The target was a cytochrome c domain-containing protein from Burkholderiaceae.

Target sequence: MKLPVERLRLPACLSALLALMPALPSLGQPAPAAPAADASLRAPQKVAQVCAACHGNTGQSVQKAYPSLAGQNEDYLFKQMRQFQASASGVALRQDATMAAVVEGLGETEMRELAHYFSRQAPARGQADQPHLVEAGKAIYWKGNPSSRLPACVSCHRPNGEGIAPDFPRIGGQQPEYVARQLHAWKSGTRGGPGKLMSLLVPLMTDEEIAAVAQYVAQLH

Starting minibinder: MSEELKKDIKEVEEKAARVKESPDLMEALLELFSLFYDLQHKRLKEADGDEEKLRQALRAYLEMLITLHRALDFVSDELARQARQ

Predicted starting complex, target first:
Amino acid sequence: MKLPVERLRLPACLSALLALMPALPSLGQPAPAAPAADASLRAPQKVAQVCAACHGNTGQSVQKAYPSLAGQNEDYLFKQMRQFQASASGVALRQDATMAAVVEGLGETEMRELAHYFSRQAPARGQADQPHLVEAGKAIYWKGNPSSRLPACVSCHRPNGEGIAPDFPRIGGQQPEYVARQLHAWKSGTRGGPGKLMSLLVPLMTDEEIAAVAQYVAQLH
Amino acid sequence: MSEELKKDIKEVEEKAARVKESPDLMEALLELFSLFYDLQHKRLKEADGDEEKLRQALRAYLEMLITLHRALDFVSDELARQARQ
Repeated sequence: MKLPVERLRLPACLSALLALMPALPSLGQPAPAAPAADASLRAPQKVAQVCAACHGNTGQSVQKAYPSLAGQNEDYLFKQMRQFQASASGVALRQDATMAAVVEGLGETEMRELAHYFSRQAPARGQADQPHLVEAGKAIYWKGNPSSRLPACVSCHRPNGEGIAPDFPRIGGQQPEYVARQLHAWKSGTRGGPGKLMSLLVPLMTDEEIAAVAQYVAQLH
Repeated sequence: MSEELKKDIKEVEEKAARVKESPDLMEALLELFSLFYDLQHKRLKEADGDEEKLRQALRAYLEMLITLHRALDFVSDELARQARQ
């Protein structure tokens, strides 16, 4: 996937500036804020019937095991639902028994409607549930780790964790348990594969680094 | 953009171009990421406390990310082709 250069231009923000300058958008450069919830956009019926029990009616999950979907990139959401579905070989590209059962009967039109709906919702405001790890997580996020040659996460996931459509998802405000679980899945190889960027990077991380960065990104917004 | 950042972008482009010719695609990708790491580490460290330098460094990394994605796409396609043989 090729990223448009114009869509990749960043607001000029630093984590320290966000903590000390609540009026960051007033610095003459519009922040790439997630759009406000689109009140005119009706939720597909499947949201209340199937999705909301785990992800919330607007995709703002309140259960630590289940990710928030609100404000996530639309193409990323569609791609993940497709990857949870069994392929022609009978094996899903992304394995999760619960999500596989949820998406099994969804057609392409339904998946696009669901992805569009959740992507237009206001991003969840997460929080660290182990706040003592946040500073260590910030160091990993902004500086990586020279000893293991782990690159800084900010280069791809950006200063507020907003990601870069379509390949670098929003991780800001996400449930910390979910983030840690996904990083462990990338590290163990149960998620990803050859030629996948996260499959190259996450094996460089220690379990302590995974825990710390998961707490840091949870409180980004 | 500074001349140093333009040189960084060119280095990544040149190394990514060599991935196509490599007999070991994954090794070539790892070397490309090692270069990207070295450049990122250096410029983020130099930009510490300087908002304009940080903004320019992150802009350069967006251009480098496009190059990295092309290399990843090539490796993914080539591995799929090899699997069909």

All structures and binding outcomes here were computed, and none was measured.

## Variant 1: L65A

L65A, in the binder's third helix, left predicted binding about the same. The leucine had rested against the target's C156 and F168, which alanine hardly reached. The binder also shifted, and its F33 traded target L200 for P151 and L201, perhaps offsetting the loss. The starting design remained the current lead.

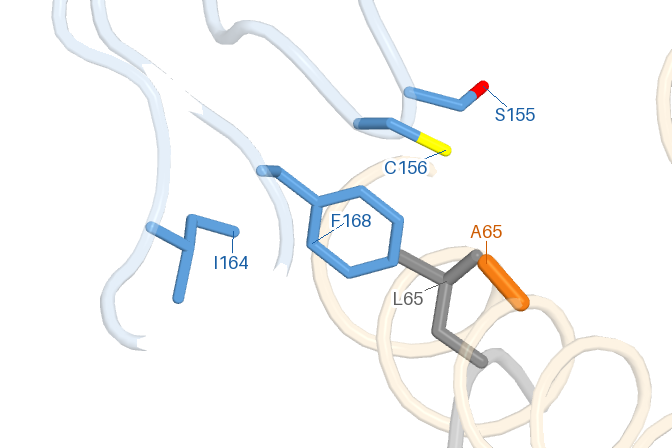
L65A beside target C156 and F168, with the old side chain in gray, the new one in orange and target residues in blue. Dashes in these pictures mark polar contacts in a single prediction; a bond that most other predictions lack is treated as absent in the text.

## Variant 2: L62E

One turn earlier in that helix, L62E was predicted to strengthen binding greatly. Leucine had lain against the target's R158 and I164. Glutamate kept the I164 contact and formed a salt bridge with R158, suggesting that this positive patch suited an acidic partner. The binder also resettled, bringing its L29 to target G195 and moving its F33 from target L200 to P151 and L201. This variant became the current lead.

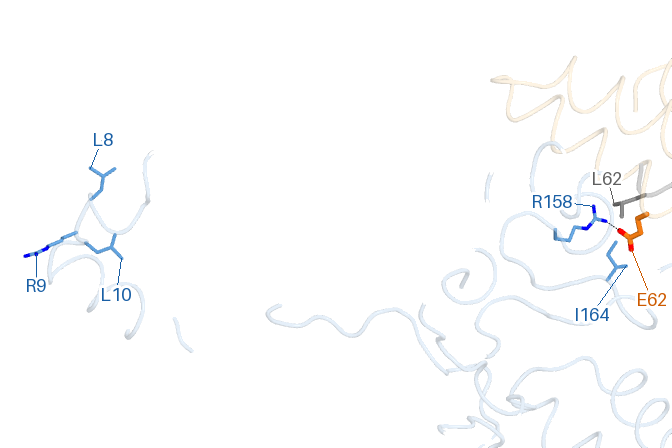
L62E with target R158 and I164.

## Variant 3: L65F

Adding L65F gave a far poorer predicted binder. Leucine had fitted against the target's C156 and F168, but with phenylalanine the binder could not be placed reliably. The ring may have been too bulky for that space.

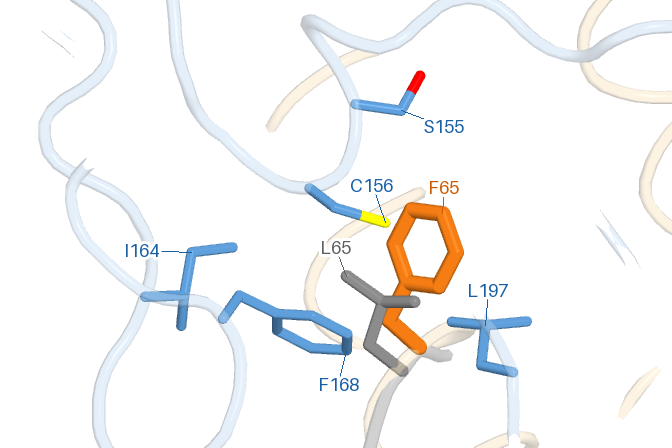
L65F among target S155, C156, I164, F168 and L197.

## Variant 4: Q40V

In the binder's second helix, Q40V was computed to be strongly unfavorable. Glutamine had touched target P151 and made hydrogen bonds to S155 and the backbone of A152. Valine, short and nonpolar, simply leaned on S155. Losing those bonds probably outweighed a new contact between binder L30 and target L200.

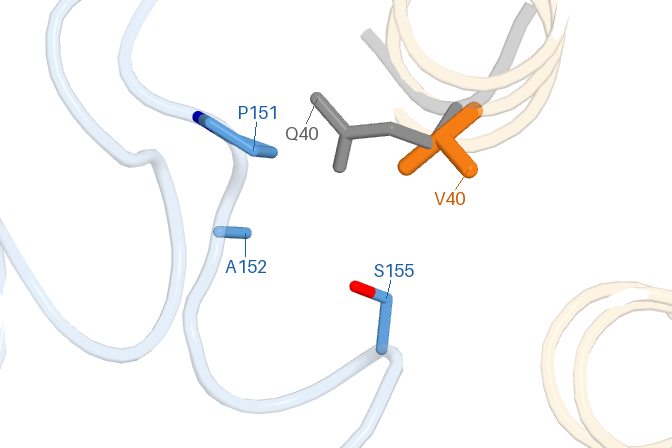
Q40V with target P151, A152 and S155.

## Variant 5: M26I

M26I, early in the second helix, was expected to reduce affinity. Methionine had only grazed the target's G195 and L200, and isoleucine found no consistent partner. The binder moved, and its L29 left target G195. A side chain branched near the backbone may have disturbed how the helix sat, though such faint contacts explained little.

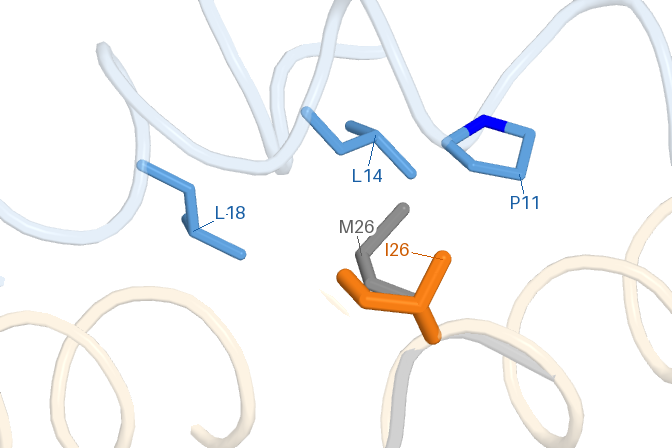
M26I with target P11, L14 and L18, the old binder superimposed on the new pose.

## Variant 6: Y37W

Predicted binding weakened sharply with Y37W, in the second helix. Tyrosine had stretched along the target loop formed by R149, L150 and P151. With tryptophan, no dependable bound arrangement emerged, possibly because the larger ring system could not lie along that loop.

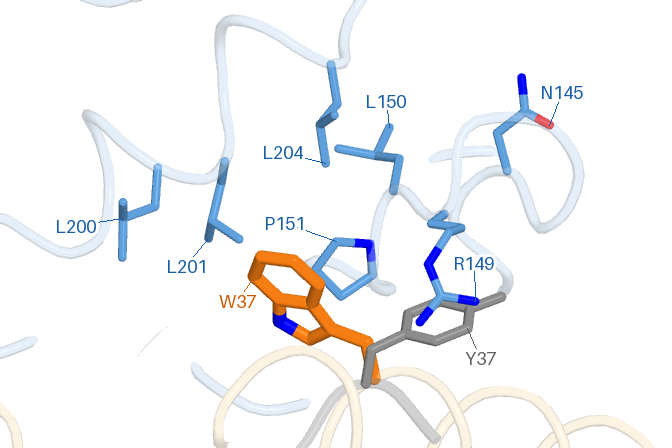
Y37W with nearby target residues, including R149, L150 and P151.

## Variant 7: L30Y

L30Y, also in the second helix, made a poorer predicted binder. Tyrosine settled against the target's L200, which leucine had only brushed, but the binder's neighboring L29 lost target G195. That exchange did not clearly explain the decline, but it showed that closer contact at the mutated position need not help the whole design.

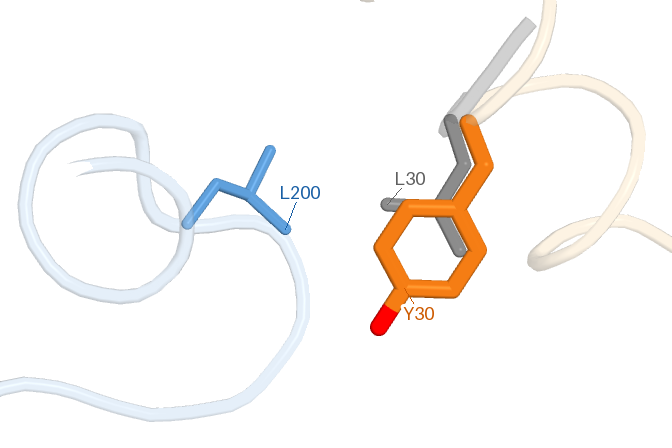
L30Y beside target L200.

## Variant 8: D38E

D38E, which lengthened an acidic side chain in the second helix, was expected to reduce affinity substantially. Both acids formed a salt bridge with target R149. However, binder S34 lost its backbone hydrogen bond with R149, and binder H41 parted from target P146, even as binder Q40 drew closer to target A152 and S155. The extra carbon probably preserved the charge pair at the expense of the surrounding geometry.

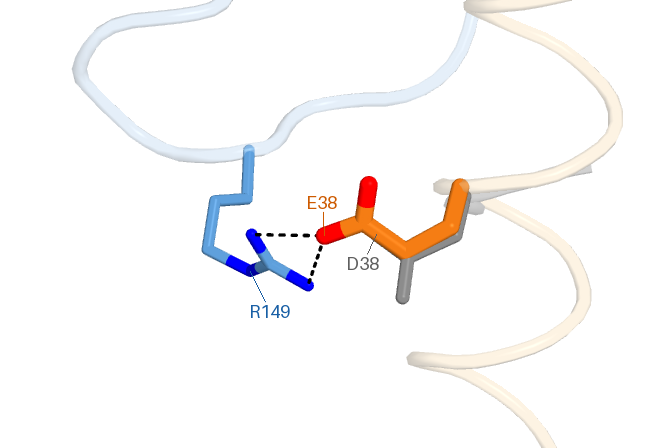
D38E with target R149.

## Variant 9: D38L

At the same position, D38L was computed to be highly unfavorable. Leucine could not form the salt bridge and scarcely met target R149, while binder S34 lost its hydrogen bonds with that arginine. Taken with D38E, this suggested that R149 called for both the charge and the short reach of aspartate.

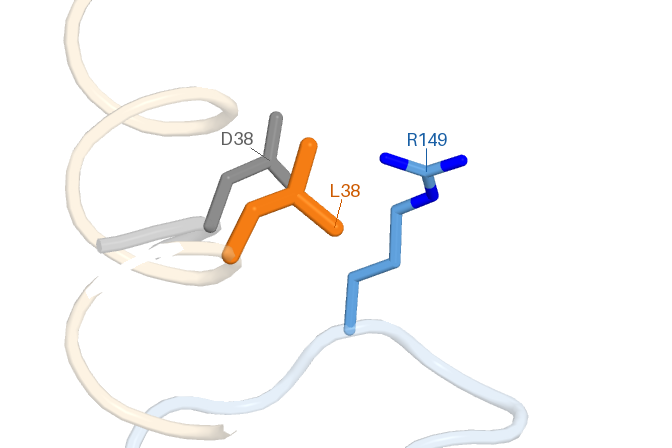
D38L with target R149.

## Variant 10: F36V

The second-helix mutation F36V produced a much poorer predicted binder. Phenylalanine had made only glancing contact with target S155, yet the valine variant yielded no trustworthy complex. Direct contacts did not account for this. The ring may have supported the binder's own fold.

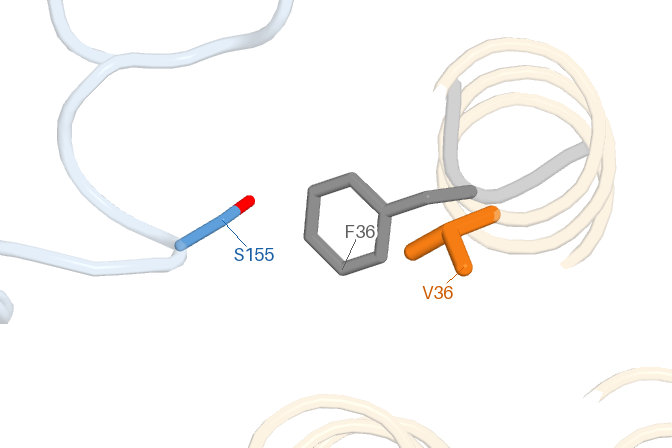
F36V beside target S155.

## Variant 11: L79V

Near the end of the third helix, L79V was computed to be roughly neutral. Both side chains sat against target P194, so a smaller hydrophobic group seemed sufficient there. Binder L29 lost target G195 at no evident cost, and the current lead still carried L62E alone.

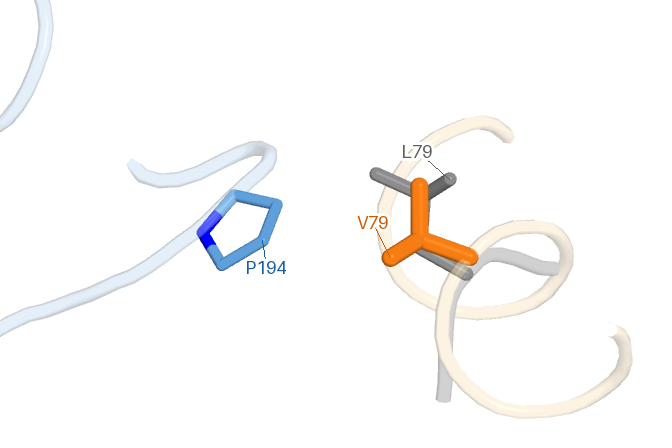
L79V beside target P194.

## Variant 12: E62D

Expected affinity hardly changed with E62D, and glutamate was retained. The binder shifted, and the shorter aspartate only skimmed the target's R158 and I164, without the salt bridge. That particular bridge therefore seemed dispensable. A negative charge near R158, which can attract across a gap, may have mattered more.

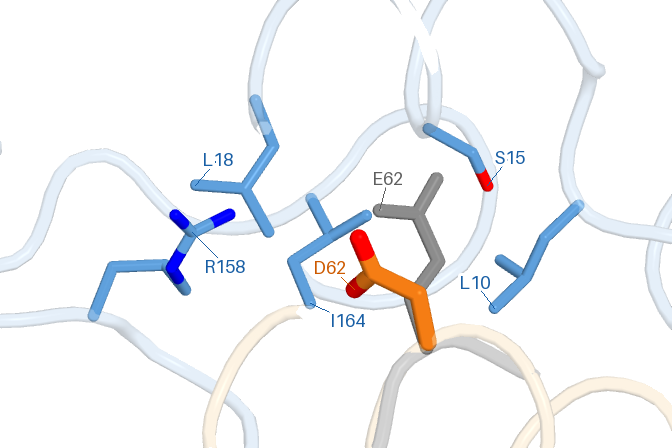
E62D with target residues including R158 and I164, the old binder overlaid on the new pose.

## Variant 13: L65A

L65A, now made alongside binder E62, was predicted to strengthen binding. Alanine gave up target C156 but kept F168. Elsewhere, the binder's F33, Q40 and L68 gained contacts with the target's L204, A152 and L197, respectively, while binder L29 left target G195. The smaller side chain may have let both helices settle closer. Since the same mutation had been neutral in the starting design, its value apparently depended on position 62. L62E/L65A became the current lead.

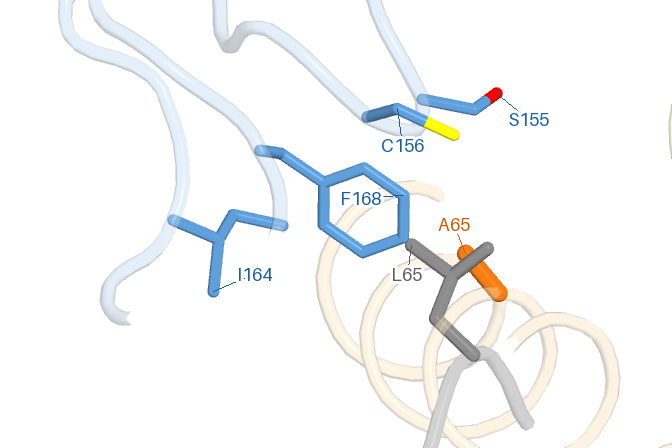
L65A with target S155, C156, I164 and F168.

## Variant 14: H69Q

H69Q, in the third helix, made no appreciable difference to predicted binding. Glutamine stayed against the target's D167 and F168 but lacked histidine's hydrogen bond to D167, and binder S76 lost contact with target G195. Covering this surface seemed to matter more than the bond. The current lead kept histidine.

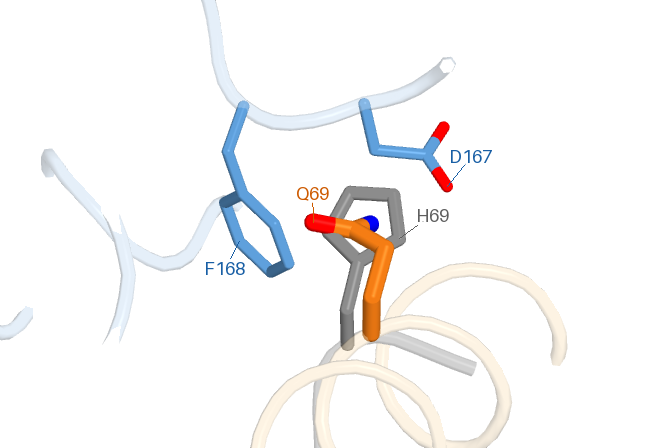
H69Q with target D167 and F168.

## Variant 15: Y61R

Y61R, in the third helix, was predicted to weaken binding severely. Tyrosine had been at the edge of contact with target S155, and with arginine the binder's placement became uncertain. A positive charge may have been hard to bury there, or been repelled by target R158 nearby.

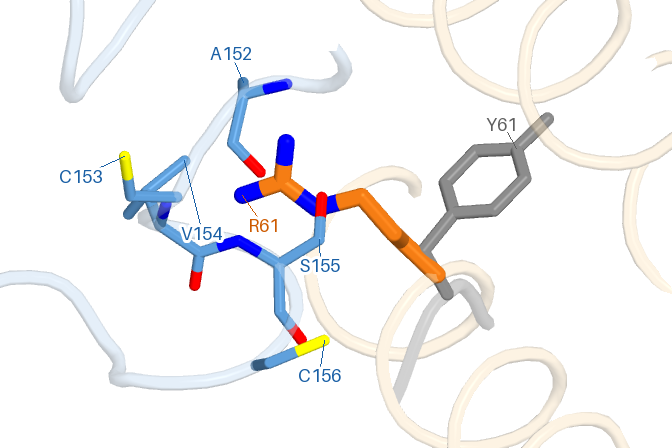
Y61R beside target A152 through C156, the variant superimposed on the earlier design's pose.

## Variant 16: E62S

E62S was computed to be unfavorable. Serine made hydrogen bonds to the target's R158 and S155 backbone, replacing glutamate's salt bridge and its contact with target I164. New contacts from binder F36 and L58 did not make up the difference. With aspartate tolerated earlier, and both leucine and serine trailing glutamate, negative charge was the likeliest common thread.

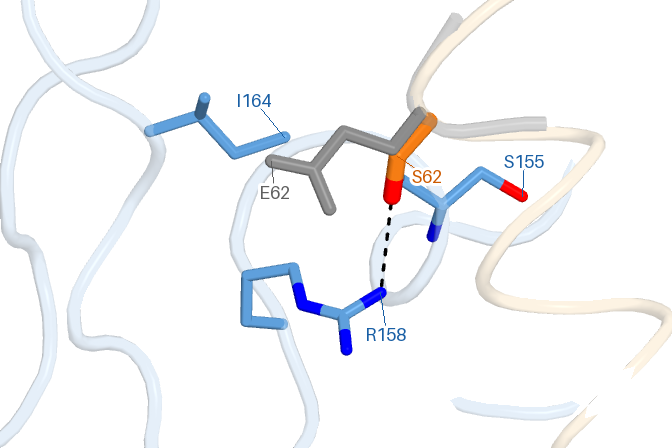
E62S with target S155, R158 and I164.

## Variant 17: Y61I

Y61I was expected to enhance affinity. Isoleucine nestled against target S155, which tyrosine had hardly engaged. Binder F36 also reached target P151 and binder S76 met target K196, although binder Q40 fitted less closely against target A152. A compact, uncharged side chain apparently suited this spot better than tyrosine or arginine, and the mutation was kept.

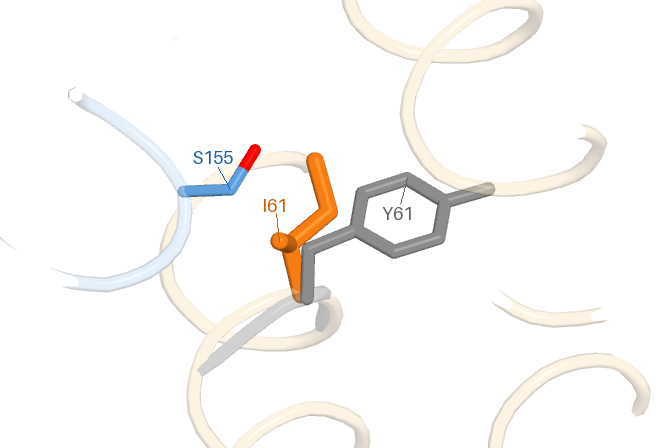
Y61I beside target S155.

## The resulting design and the target's preferences

The best design overall was Y61I/L62E/L65A, a far better predicted binder than the start, with a confidently modelled interface.

Final sequence: MSEELKKDIKEVEEKAARVKESPDLMEALLELFSLFYDLQHKRLKEADGDEEKLRQALRAIEEMAITLHRALDFVSDELARQARQ

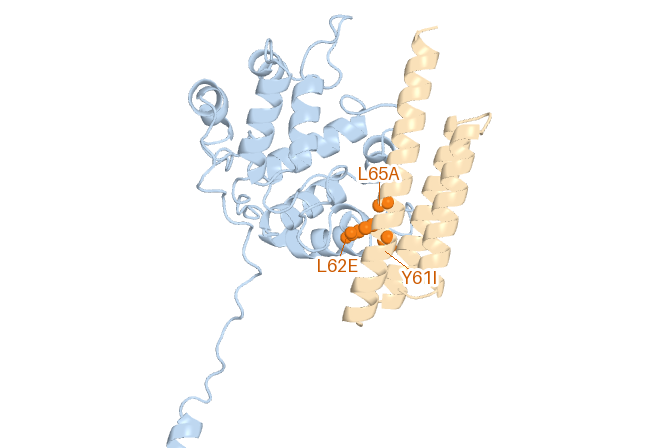
The whole final complex, with the target in pale blue, the binder in pale orange and the Y61I/L62E/L65A side chains as orange spheres.

On the binder's second helix, the predictions favored a precise fit to the target's R149 to S155 stretch: tyrosine at 37 along the loop, aspartate at 38 holding target R149 together with binder S34, and a hydrogen-bonding glutamine at 40. They also favored keeping the binder's M26, L30 and F36. Binder F33, L68 and L72 covered the hydrophobic patch around target L197, although those positions were never varied.

On the third helix, the predictions favored a compact hydrophobic residue at 61, an acid at 62 facing target R158 and, with glutamate in place there, a small alanine at 65. Binder positions 69 and 79 tolerated glutamine and valine, respectively. The changes to avoid, as modelled, were larger rings at 37, aromatic bulk at 30 or 65, isoleucine at 26, valine at 36 or 40, arginine at 61, loss of the charge at 62, and a longer or uncharged side chain at 38.